Designing a minibinder against a Marivivens SCP2 protein

A surface rich in methionine, proline and valine poses an awkward chemical problem. It offers plenty of nonpolar area to bury but few side chains that make directional bonds, and its methionines readily change shape. The target here, an SCP2 sterol-binding domain-containing protein from Marivivens, presents such a site to a helical minibinder of 74 residues. All structures and binding effects below are computed, not measured in experiments.

Target sequence: MTFEDNVAIIRKGTERASLSDTLKFDCGDDGCIVLGPEGVATADAPADCTIRISTDNLSKLLHGKLNPMTGVMMGKLKVSGNPAVAMKLGQLISQSL

Starting binder sequence: DEAREYLEALEEIQRRGIFGYSAKIQFAFAYQFLEKQKLSPKIRKKVENLKKNYKKMSQKEINRVLIDILKEIA

Folding the sequences together gives this model.
Amino acid sequence: MTFEDNVAIIRKGTERASLSDTLKFDCGDDGCIVLGPEGVATADAPADCTIRISTDNLSKLLHGKLNPMTGVMMGKLKVSGNPAVAMKLGQLISQSL
Amino acid sequence: DEAREYLEALEEIQRRGIFGYSAKIQFAFAYQFLEKQKLSPKIRKKVENLKKNYKKMSQKEINRVLIDILKEIA
């Protein structure tokens, strides 16, 4: 799965979502995906919560193929930023995507 | 404080009793938070036991363990 494939999935999955905060998926050299009140963008911008994750692991997460507990323990996924935003967006990822 | 935010989220999961992929993501974030903390030896042991055993535990059991730890440090 490509970086752009993940962007498309996130845009479709969040069409009906309402966000007051910003979440960033930091995929390293492939780029960043920022979700916020203005929609989905691919610019590297500041966000309330950042999830550091490779393109391949983000694809697995979006398809429910990555065990999040194992992902954190193996360093495949790292969350930082506001805990309240992190918890809300964890729910949003699961329900909308 | 960060510990309270994680605790409130996990207590809501416990009250609703709804477990799934969303709960797994929230457990992972709470676990990562705890790994970053300076913890007493007693609390550190509980975190390490969770790391060792989580694959054999139900989501209800994982949630309860995390709540118990967060209450001790919140």
């Amino acid at each position: 799965m490509t970086f752009e494939d993940n962007v498309a999935i996130i845009r479709k999955g969040t069409e009906r979502a309402s966000l007051s905060d910003t979440l960033k998926f930091d995929c390293g050299d492939d780029g960043c995906i920022v979700l916020g009140p203005e929609g989905v963008a691919t610019a590297d911008a500041p966000a309330d919560c950042t999830i550091r994750i490779s393109t391949d692991n983000l694809s697995k997460l979006l398809h429910g193929k990555l065990n999040p507990m194992t992902g954190v323990m193996m360093g495949k996924l790292k969350v930082s930023g506001n805990p309240a935003v992190a918890m809300k967006l964890g729910q949003l990822i699961s329900q909308s995507l | 404080d960060e510990a309270r935010e994680y605790l409130e989220a996990l207590e809501e999961i416990q009250r609703r009793g709804i477990f799934g992929y969303s709960a797994k993501i929230q457990f992972a974030f709470a676990y990562q938070f705890l790994e970053k903390q300076k913890l007493s030896p007693k609390i550190r042991k509980k975190v390490e036991n969770l790391k060792k055993n989580y694959k054999k535990m139900s989501q209800k059991e994982i949630n309860r363990v995390l709540i118990d730890i967060l209450k001790e440090i919140a």

At the outset, the binder's first helix rests Glu2, Glu5, Tyr6 and Ala9 against the patch formed by target Pro83 and Met87. Its second helix crosses the site, from Tyr21 beside target Leu61 to Phe29 and Gln32 at the strand carrying target Val79. Its third helix brings Lys51 and Tyr54 to target Met73. This is the first working design, and each variant is made from, and compared with, the working design of the moment. All substitutions are in the binder.

Variant 1, Gln26→Tyr/Tyr54→Trp, is predicted to bind more weakly. Position 26, on the second helix, still lies against target Met87. Tryptophan at 54 keeps the tyrosine's neighbors and reaches target Asn67, but gives up the hydrogen bond to target Thr70. The extra aromatic surface brings no net benefit, though either substitution could be responsible.

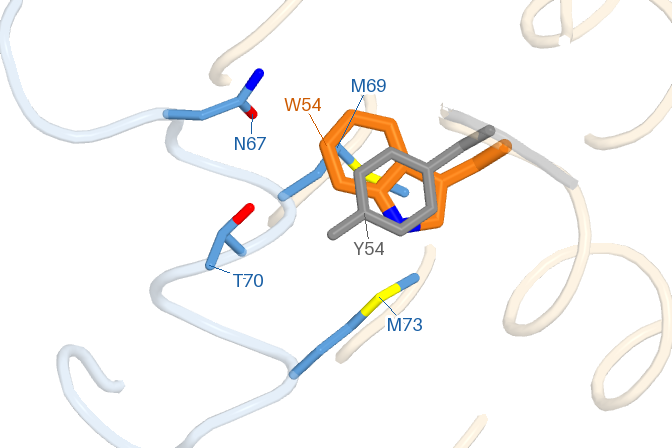
Tyr54→Trp beside target Asn67, Met69, Thr70 and Met73, with the old side chain gray, the new one orange and target residues blue. Only one of the repeated predictions is pictured each time, with dashes for its possible hydrogen bonds; a bond that most other predictions lack is treated as absent in the text.

For variant 2, Ser22→Thr/Tyr54→Phe, predicted affinity is much lower. The binder shifts on the site: position 22, which only grazed target Gly90, Gln91 and Ser94, now meets Met87, while Phe54 trades target Met69 for Met74 and cannot hydrogen-bond to Thr70. The first helix loses contacts with target Pro83 and Met87, so the cost may lie in the overall rearrangement.

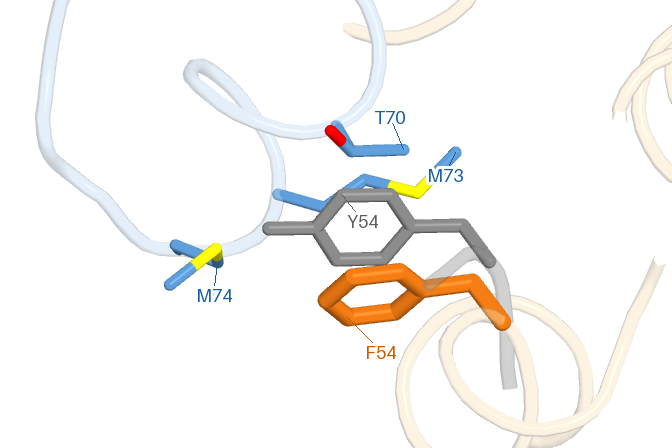
Tyr54→Phe near target Thr70, Met73 and Met74, with the old binder superimposed on the new pose.

Variant 3, Lys51→Glu/Tyr54→Met, is computed to be strongly unfavorable. Both new side chains still touch target Met73, but position 54 loses its ring and its contact with target Thr70. Binder Ala9 and Ala28 also part from target Met87 and Val72, respectively. The charge reversal and the ring loss cannot be judged separately.

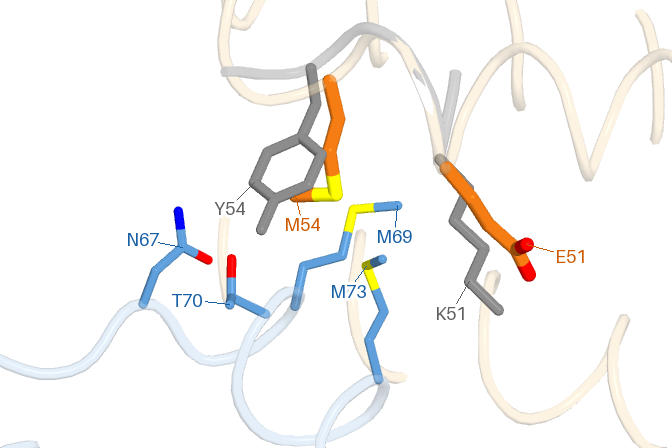
Tyr54→Met and Lys51→Glu with target Asn67, Met69, Thr70 and Met73.

With Tyr21→Met/Gln26→Ser/Tyr54→Leu, variant 4 is predicted to bind far more weakly. Binder Tyr21 hydrogen-bonded to the backbone of target Leu61 and Leu66, whereas methionine, lacking a hydroxyl, only rests on Gly64 and Pro68. The short Ser26 scarcely reaches target Met87, and Leu54 offers only nonpolar contact. Lost polar anchoring and thinner packing probably add up.

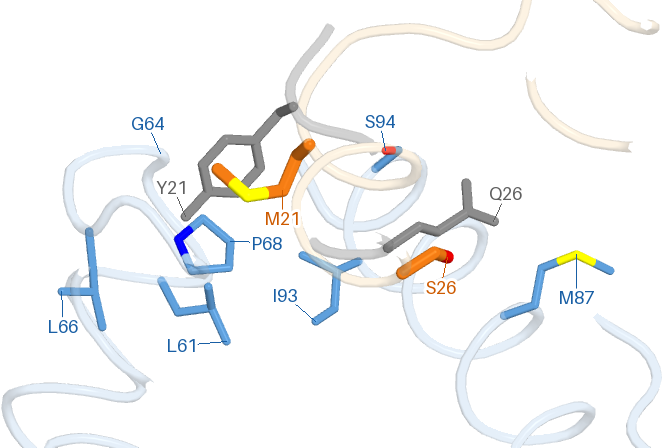
Tyr21→Met and Gln26→Ser amid target residues including Leu61, Leu66, Pro68 and Met87.

In variant 5, Tyr6→Gly/Lys36→Arg, the predicted effect is negative. Arginine hydrogen-bonds to the backbone of target Gly81, where lysine only skimmed Val79. Glycine, however, removes the ring covering target Pro83 and Met87, and binder Glu2 and Ala9 lose their hold there too. Glycine also tends to loosen helices, so the damage plausibly outweighs the new bond.

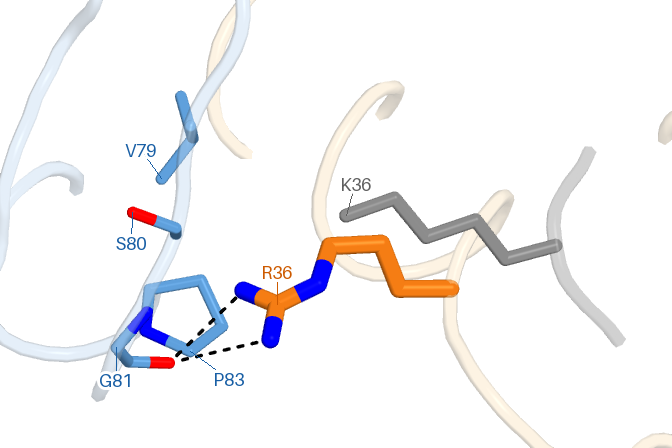
Lys36→Arg next to target Val79, Ser80, Gly81 and Pro83.

Variant 6, Gln26→Asp/Phe27→Arg/Lys51→Arg, is predicted to bind more tightly. The local contacts do little to explain why: positions 26 and 51 stay on target Met87 and Met73, and Arg27 largely gives up the phenylalanine's contact with target Met69. Elsewhere, binder Ile25 reaches target Leu61 and binder Lys36 bonds to the backbone of target Val79, although Tyr21 loses its bond to Leu61. The benefit may be indirect. All three substitutions enter the working design.

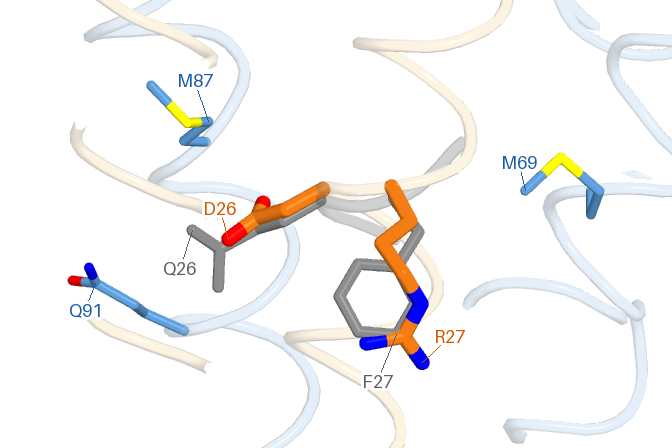
Gln26→Asp and Phe27→Arg with target Met69, Met87 and Gln91.

Predicted affinity is far lower for variant 7, Ile25→Glu/Gln32→Phe, and the binder can no longer be placed reliably. Its Ile25 lay against target Leu61 and Pro68, an unwelcoming spot for a carboxylate. Its Gln32 hydrogen-bonded to the backbone of target Leu77 and Val79, which a phenyl ring cannot do. Either mismatch might suffice.

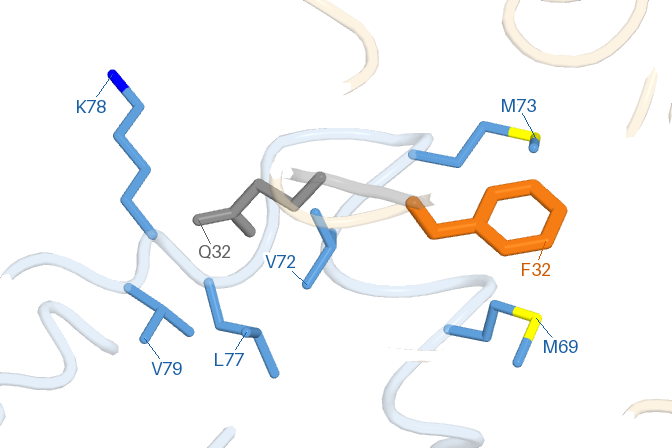
Gln32→Phe among target residues including Val72, Leu77, Lys78 and Val79.

Variant 8, Tyr6→Phe/Lys24→Arg/Tyr54→Phe, has a large negative predicted effect. Each new side chain keeps its predecessor's packing partners. What disappears is both hydroxyls, the hydrogen bond to target Thr70, and the contact of binder Glu5 with target Pro83. These modest differences do not readily account for so large a drop or single out a cause.

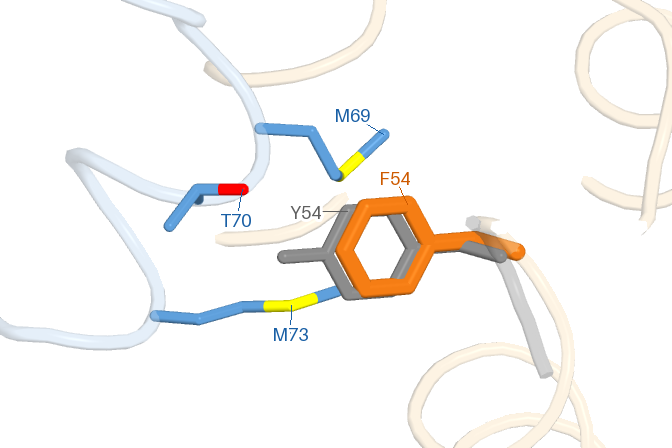
Tyr54→Phe beside target Met69, Thr70 and Met73.

The Lys24→Trp/Ile25→Met pair in variant 9 is computed to be highly unfavorable. Tryptophan spreads from target Pro68 onto Asn67 and Met69, while methionine leaves target Leu61 for Leu89 and Gly90. Meanwhile binder Tyr21, Phe29 and Tyr54 lose packing against target Leu66, Leu77 and Met69, respectively. The new contacts seem to come at the expense of well-seated aromatic rings.

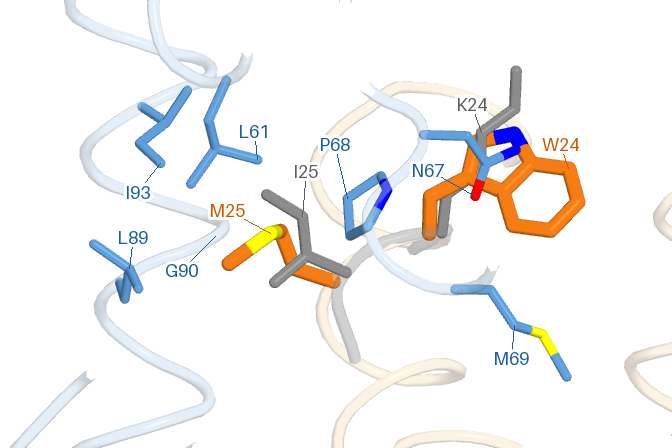
Ile25→Met and Lys24→Trp with target residues including Leu61, Pro68, Met69 and Leu89.

Variant 10, Tyr21→Trp/Lys36→Leu/Tyr54→Phe, is predicted to bind much more weakly, with no dependable model of the complex. The replaced side chains hydrogen-bonded to target Leu66, Val79 and Thr70, respectively. Leucine and phenylalanine cannot do so, and tryptophan may be too broad for the tyrosine's niche between target Leu61, Pro68 and Ile93.

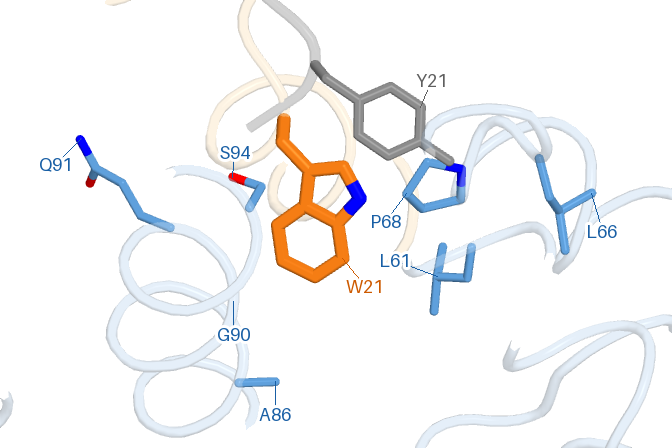
Tyr21→Trp near target residues including Leu61, Leu66, Pro68 and Gly90.

For variant 11, Glu2→Gly/Phe29→Met/Arg51→Asn, the predicted effect is strongly negative. Binder Phe29 spanned target Leu77, Val79, Ala86 and Leu89, of which methionine retains only Val79 and Leu89. Gly2 lets go of target Pro83, while Asn51 stays on target Met73. A poorly filled hollow and a looser first helix are both plausible causes.

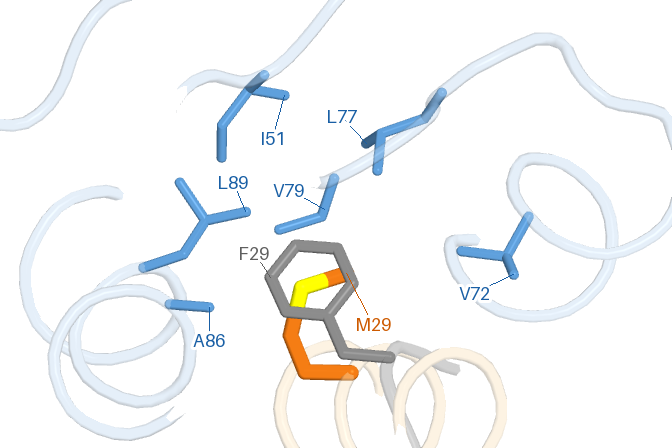
Phe29→Met with target Ile51, Val72, Leu77, Val79, Ala86 and Leu89.

Variant 12, Ile25→Trp/Ala28→Glu/Phe29→Thr, has far lower predicted affinity, and its position on the target is uncertain. The original residues formed the nonpolar middle of the second helix, covering target Leu61, Pro68 and the hollow by Val79. Adding bulk at 25 and charge at 28 while shrinking 29 probably spoils that fit.

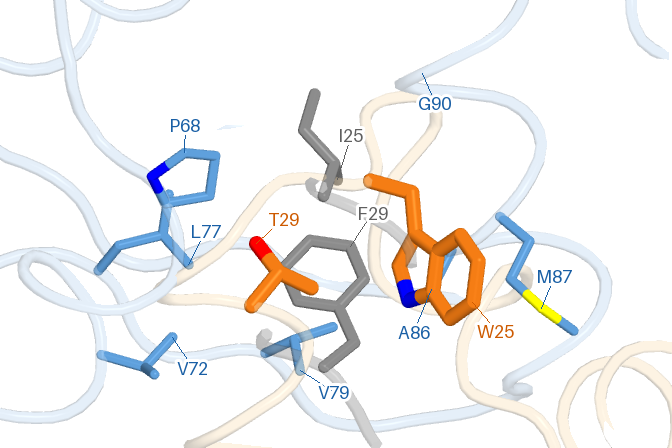
Ile25→Trp and Phe29→Thr superimposed on the earlier pose, near target residues including Pro68, Val79 and Ala86.

Variant 13, Arg27→Tyr/Ala28→Gly/Tyr54→Arg, is computed to be very unfavorable and yields no trustworthy bound arrangement. Binder Arg27 had little contact to lose, but Ala28 sat on target Pro68, and Tyr54 on target Met69 and Met73. A glycine in mid-helix and a charge against those methionines are both reasonable suspects.

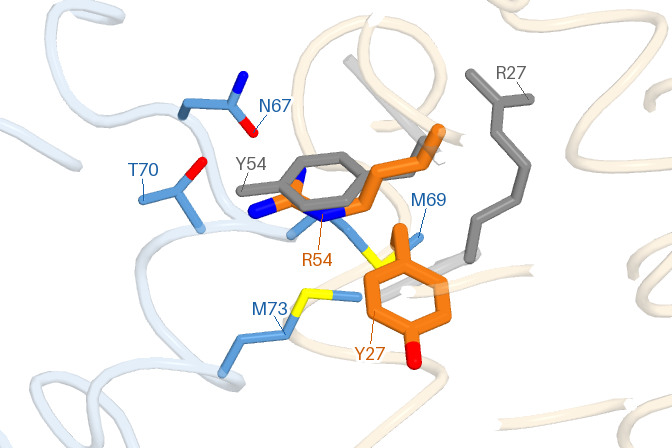
Tyr54→Arg and Arg27→Tyr overlaid on the earlier pose, with target Asn67, Met69, Thr70 and Met73.

With Ala9→Leu/Ile62→Thr, variant 14 is predicted to bind far more weakly. Position 9 still touches target Met87, and position 62, on the fourth helix, remains at the fringe of target Met69. Binder Glu5 and Asp26 lose contact with target Pro83 and Met87, respectively. Leucine may crowd that patch, or threonine may disturb the binder's own packing, but the contacts leave this open.

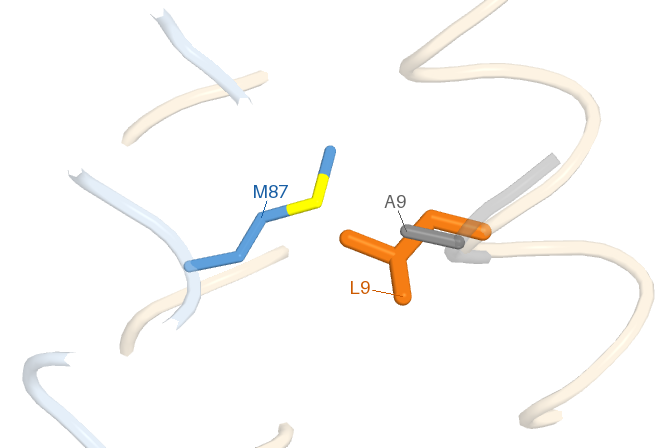
Ala9→Leu beside target Met87.

The predicted effect of variant 15, Gln32→Arg/Tyr54→Arg, is sharply negative, and no reliable complex emerges. Glutamine's amide can both donate and accept hydrogen bonds, which suits the backbone of target Leu77 and Val79, whereas the longer arginine side chain only donates. At 54, a charged group replaces the ring against the target's methionines. Both changes may contribute.

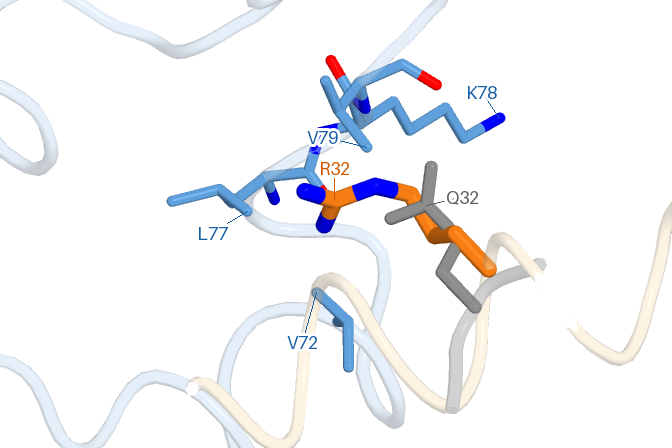
Gln32→Arg placed on the earlier pose, beside target Val72, Leu77, Lys78 and Val79.

In variant 16, Ile25→Ala/Phe29→Val, predicted affinity is much lower. Alanine keeps target Pro68 but loses Leu61, and valine reaches only target Ala86, leaving Leu77, Val79 and Leu89. Both replacements are nonpolar, which suggests that this region also needs side chains large enough to fill it.

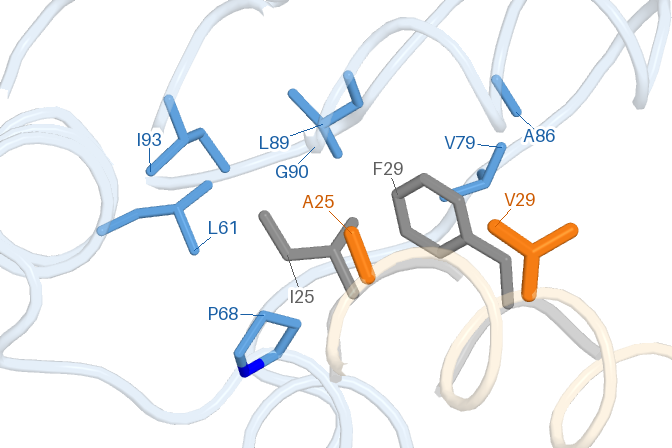
Phe29→Val and Ile25→Ala with target residues including Leu61, Pro68, Val79, Ala86 and Leu89.

Variant 17, Arg27→Met/Tyr54→Phe, is computed to be favorable. Met27, like the arginine, only brushes target Met69. Phe54 stays on target Met69 and Met73 without the bond to Thr70, so that bond is dispensable here. Binder Ala28 regains target Met69, and binder Glu5 exchanges contact with target Pro83 for a hydrogen bond to the backbone of Ala84. Phe54 also appeared in variants 2, 8 and 10, so its companions evidently matter, and neither substitution can take sole credit. Both join the working design.

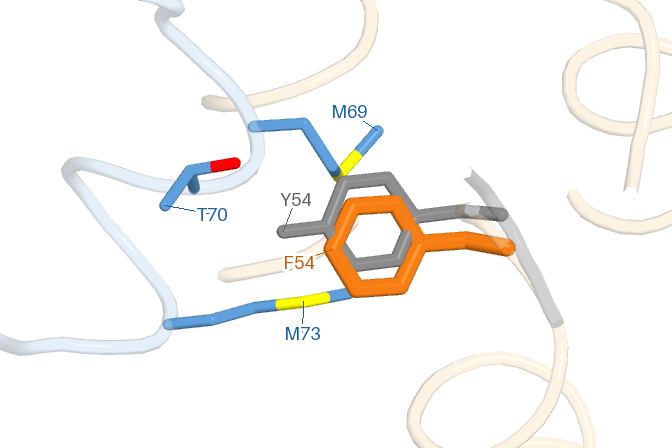
Tyr54→Phe with target Met69, Thr70 and Met73.

Variant 18, Tyr6→Met/Lys36→Ile/Arg51→Met, is predicted to bind much more weakly. The new methionines keep the old packing partners, but Ile36 leaves the target. Gone are the hydrogen bonds from binder Lys36, Arg51 and Glu5 to the backbone of target Val79, Met73 and Ala84, respectively. Extra nonpolar contact elsewhere apparently fails to make up for the losses.

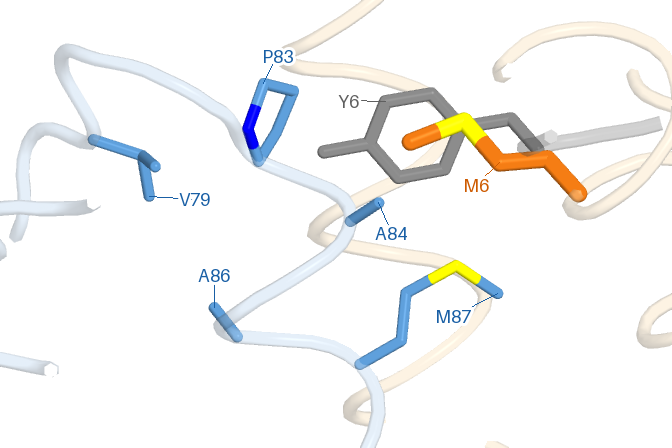
Tyr6→Met near target Val79, Pro83, Ala84, Ala86 and Met87.

Variant 19, Asp26→Lys/Gln32→Arg, is computed to be strongly unfavorable, leaving the binding mode unresolved. Lysine reverses the charge beside target Met87, and arginine again removes the amide that paired with the backbone of target Leu77 and Val79. Every variant replacing Gln32 fares badly, which points to that residue, although it is never changed alone.

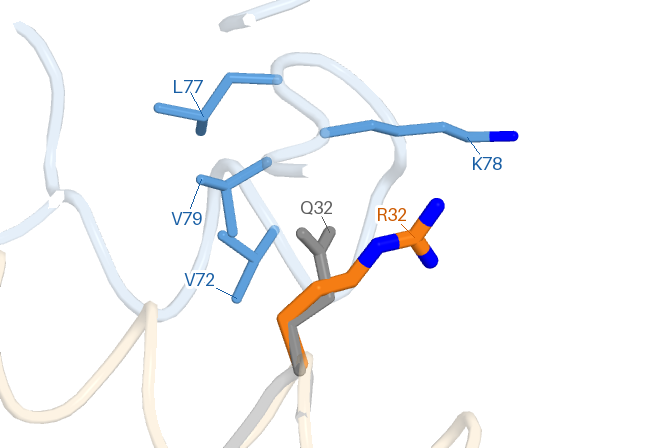
Gln32→Arg overlaid on the earlier pose, with target Val72, Leu77, Lys78 and Val79.

The best design overall is variant 17, which carries Gln26→Asp/Phe27→Met/Lys51→Arg/Tyr54→Phe relative to the start. It is predicted to bind much more tightly than the starting binder, and its interface is modelled with confidence.

Final binder sequence: DEAREYLEALEEIQRRGIFGYSAKIDMAFAYQFLEKQKLSPKIRKKVENLRKNFKKMSQKEINRVLIDILKEIA

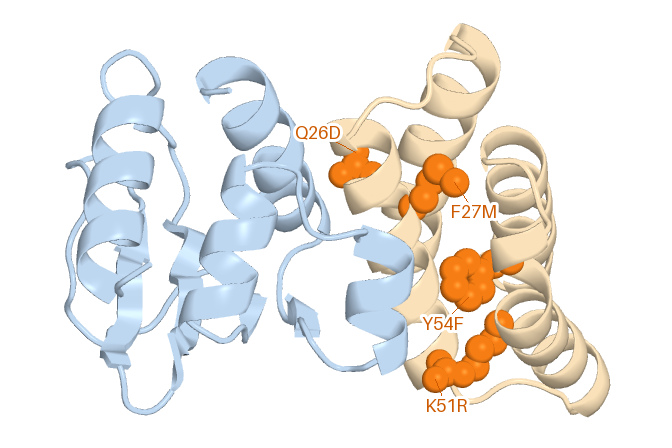
The final complex, with the target pale blue, the binder pale orange and side chains that differ from the start as orange spheres.

For this target, the predictions favor a closely fitted nonpolar center on the binder's second helix: isoleucine at 25 and a small alanine at 28 over target Pro68, and phenylalanine at 29 among target Leu77, Val79, Ala86 and Leu89. On one flank, binder Tyr6 and Ala9 cover the target's Pro83 and Met87 patch. On the other, the rings of binder Tyr31 and Phe54 lie on target Met69 and Met73. Asp26, Met27, Arg51 and Phe54 are supported only in the combinations tried.

Around that center, the predictions favor polar side chains that hydrogen-bond to the target's backbone: binder Tyr21 to target Leu66, Gln32 to target Leu77 and Val79, Lys36 to target Val79, Arg51 to target Met73, and Glu5 to target Ala84. They argue against shrinking, enlarging or charging the central residues, putting glycine in the contacting helices, or trading backbone-bonding groups for nonpolar ones. Because the substitutions always come in groups, each of these preferences is an inference from the pattern across variants.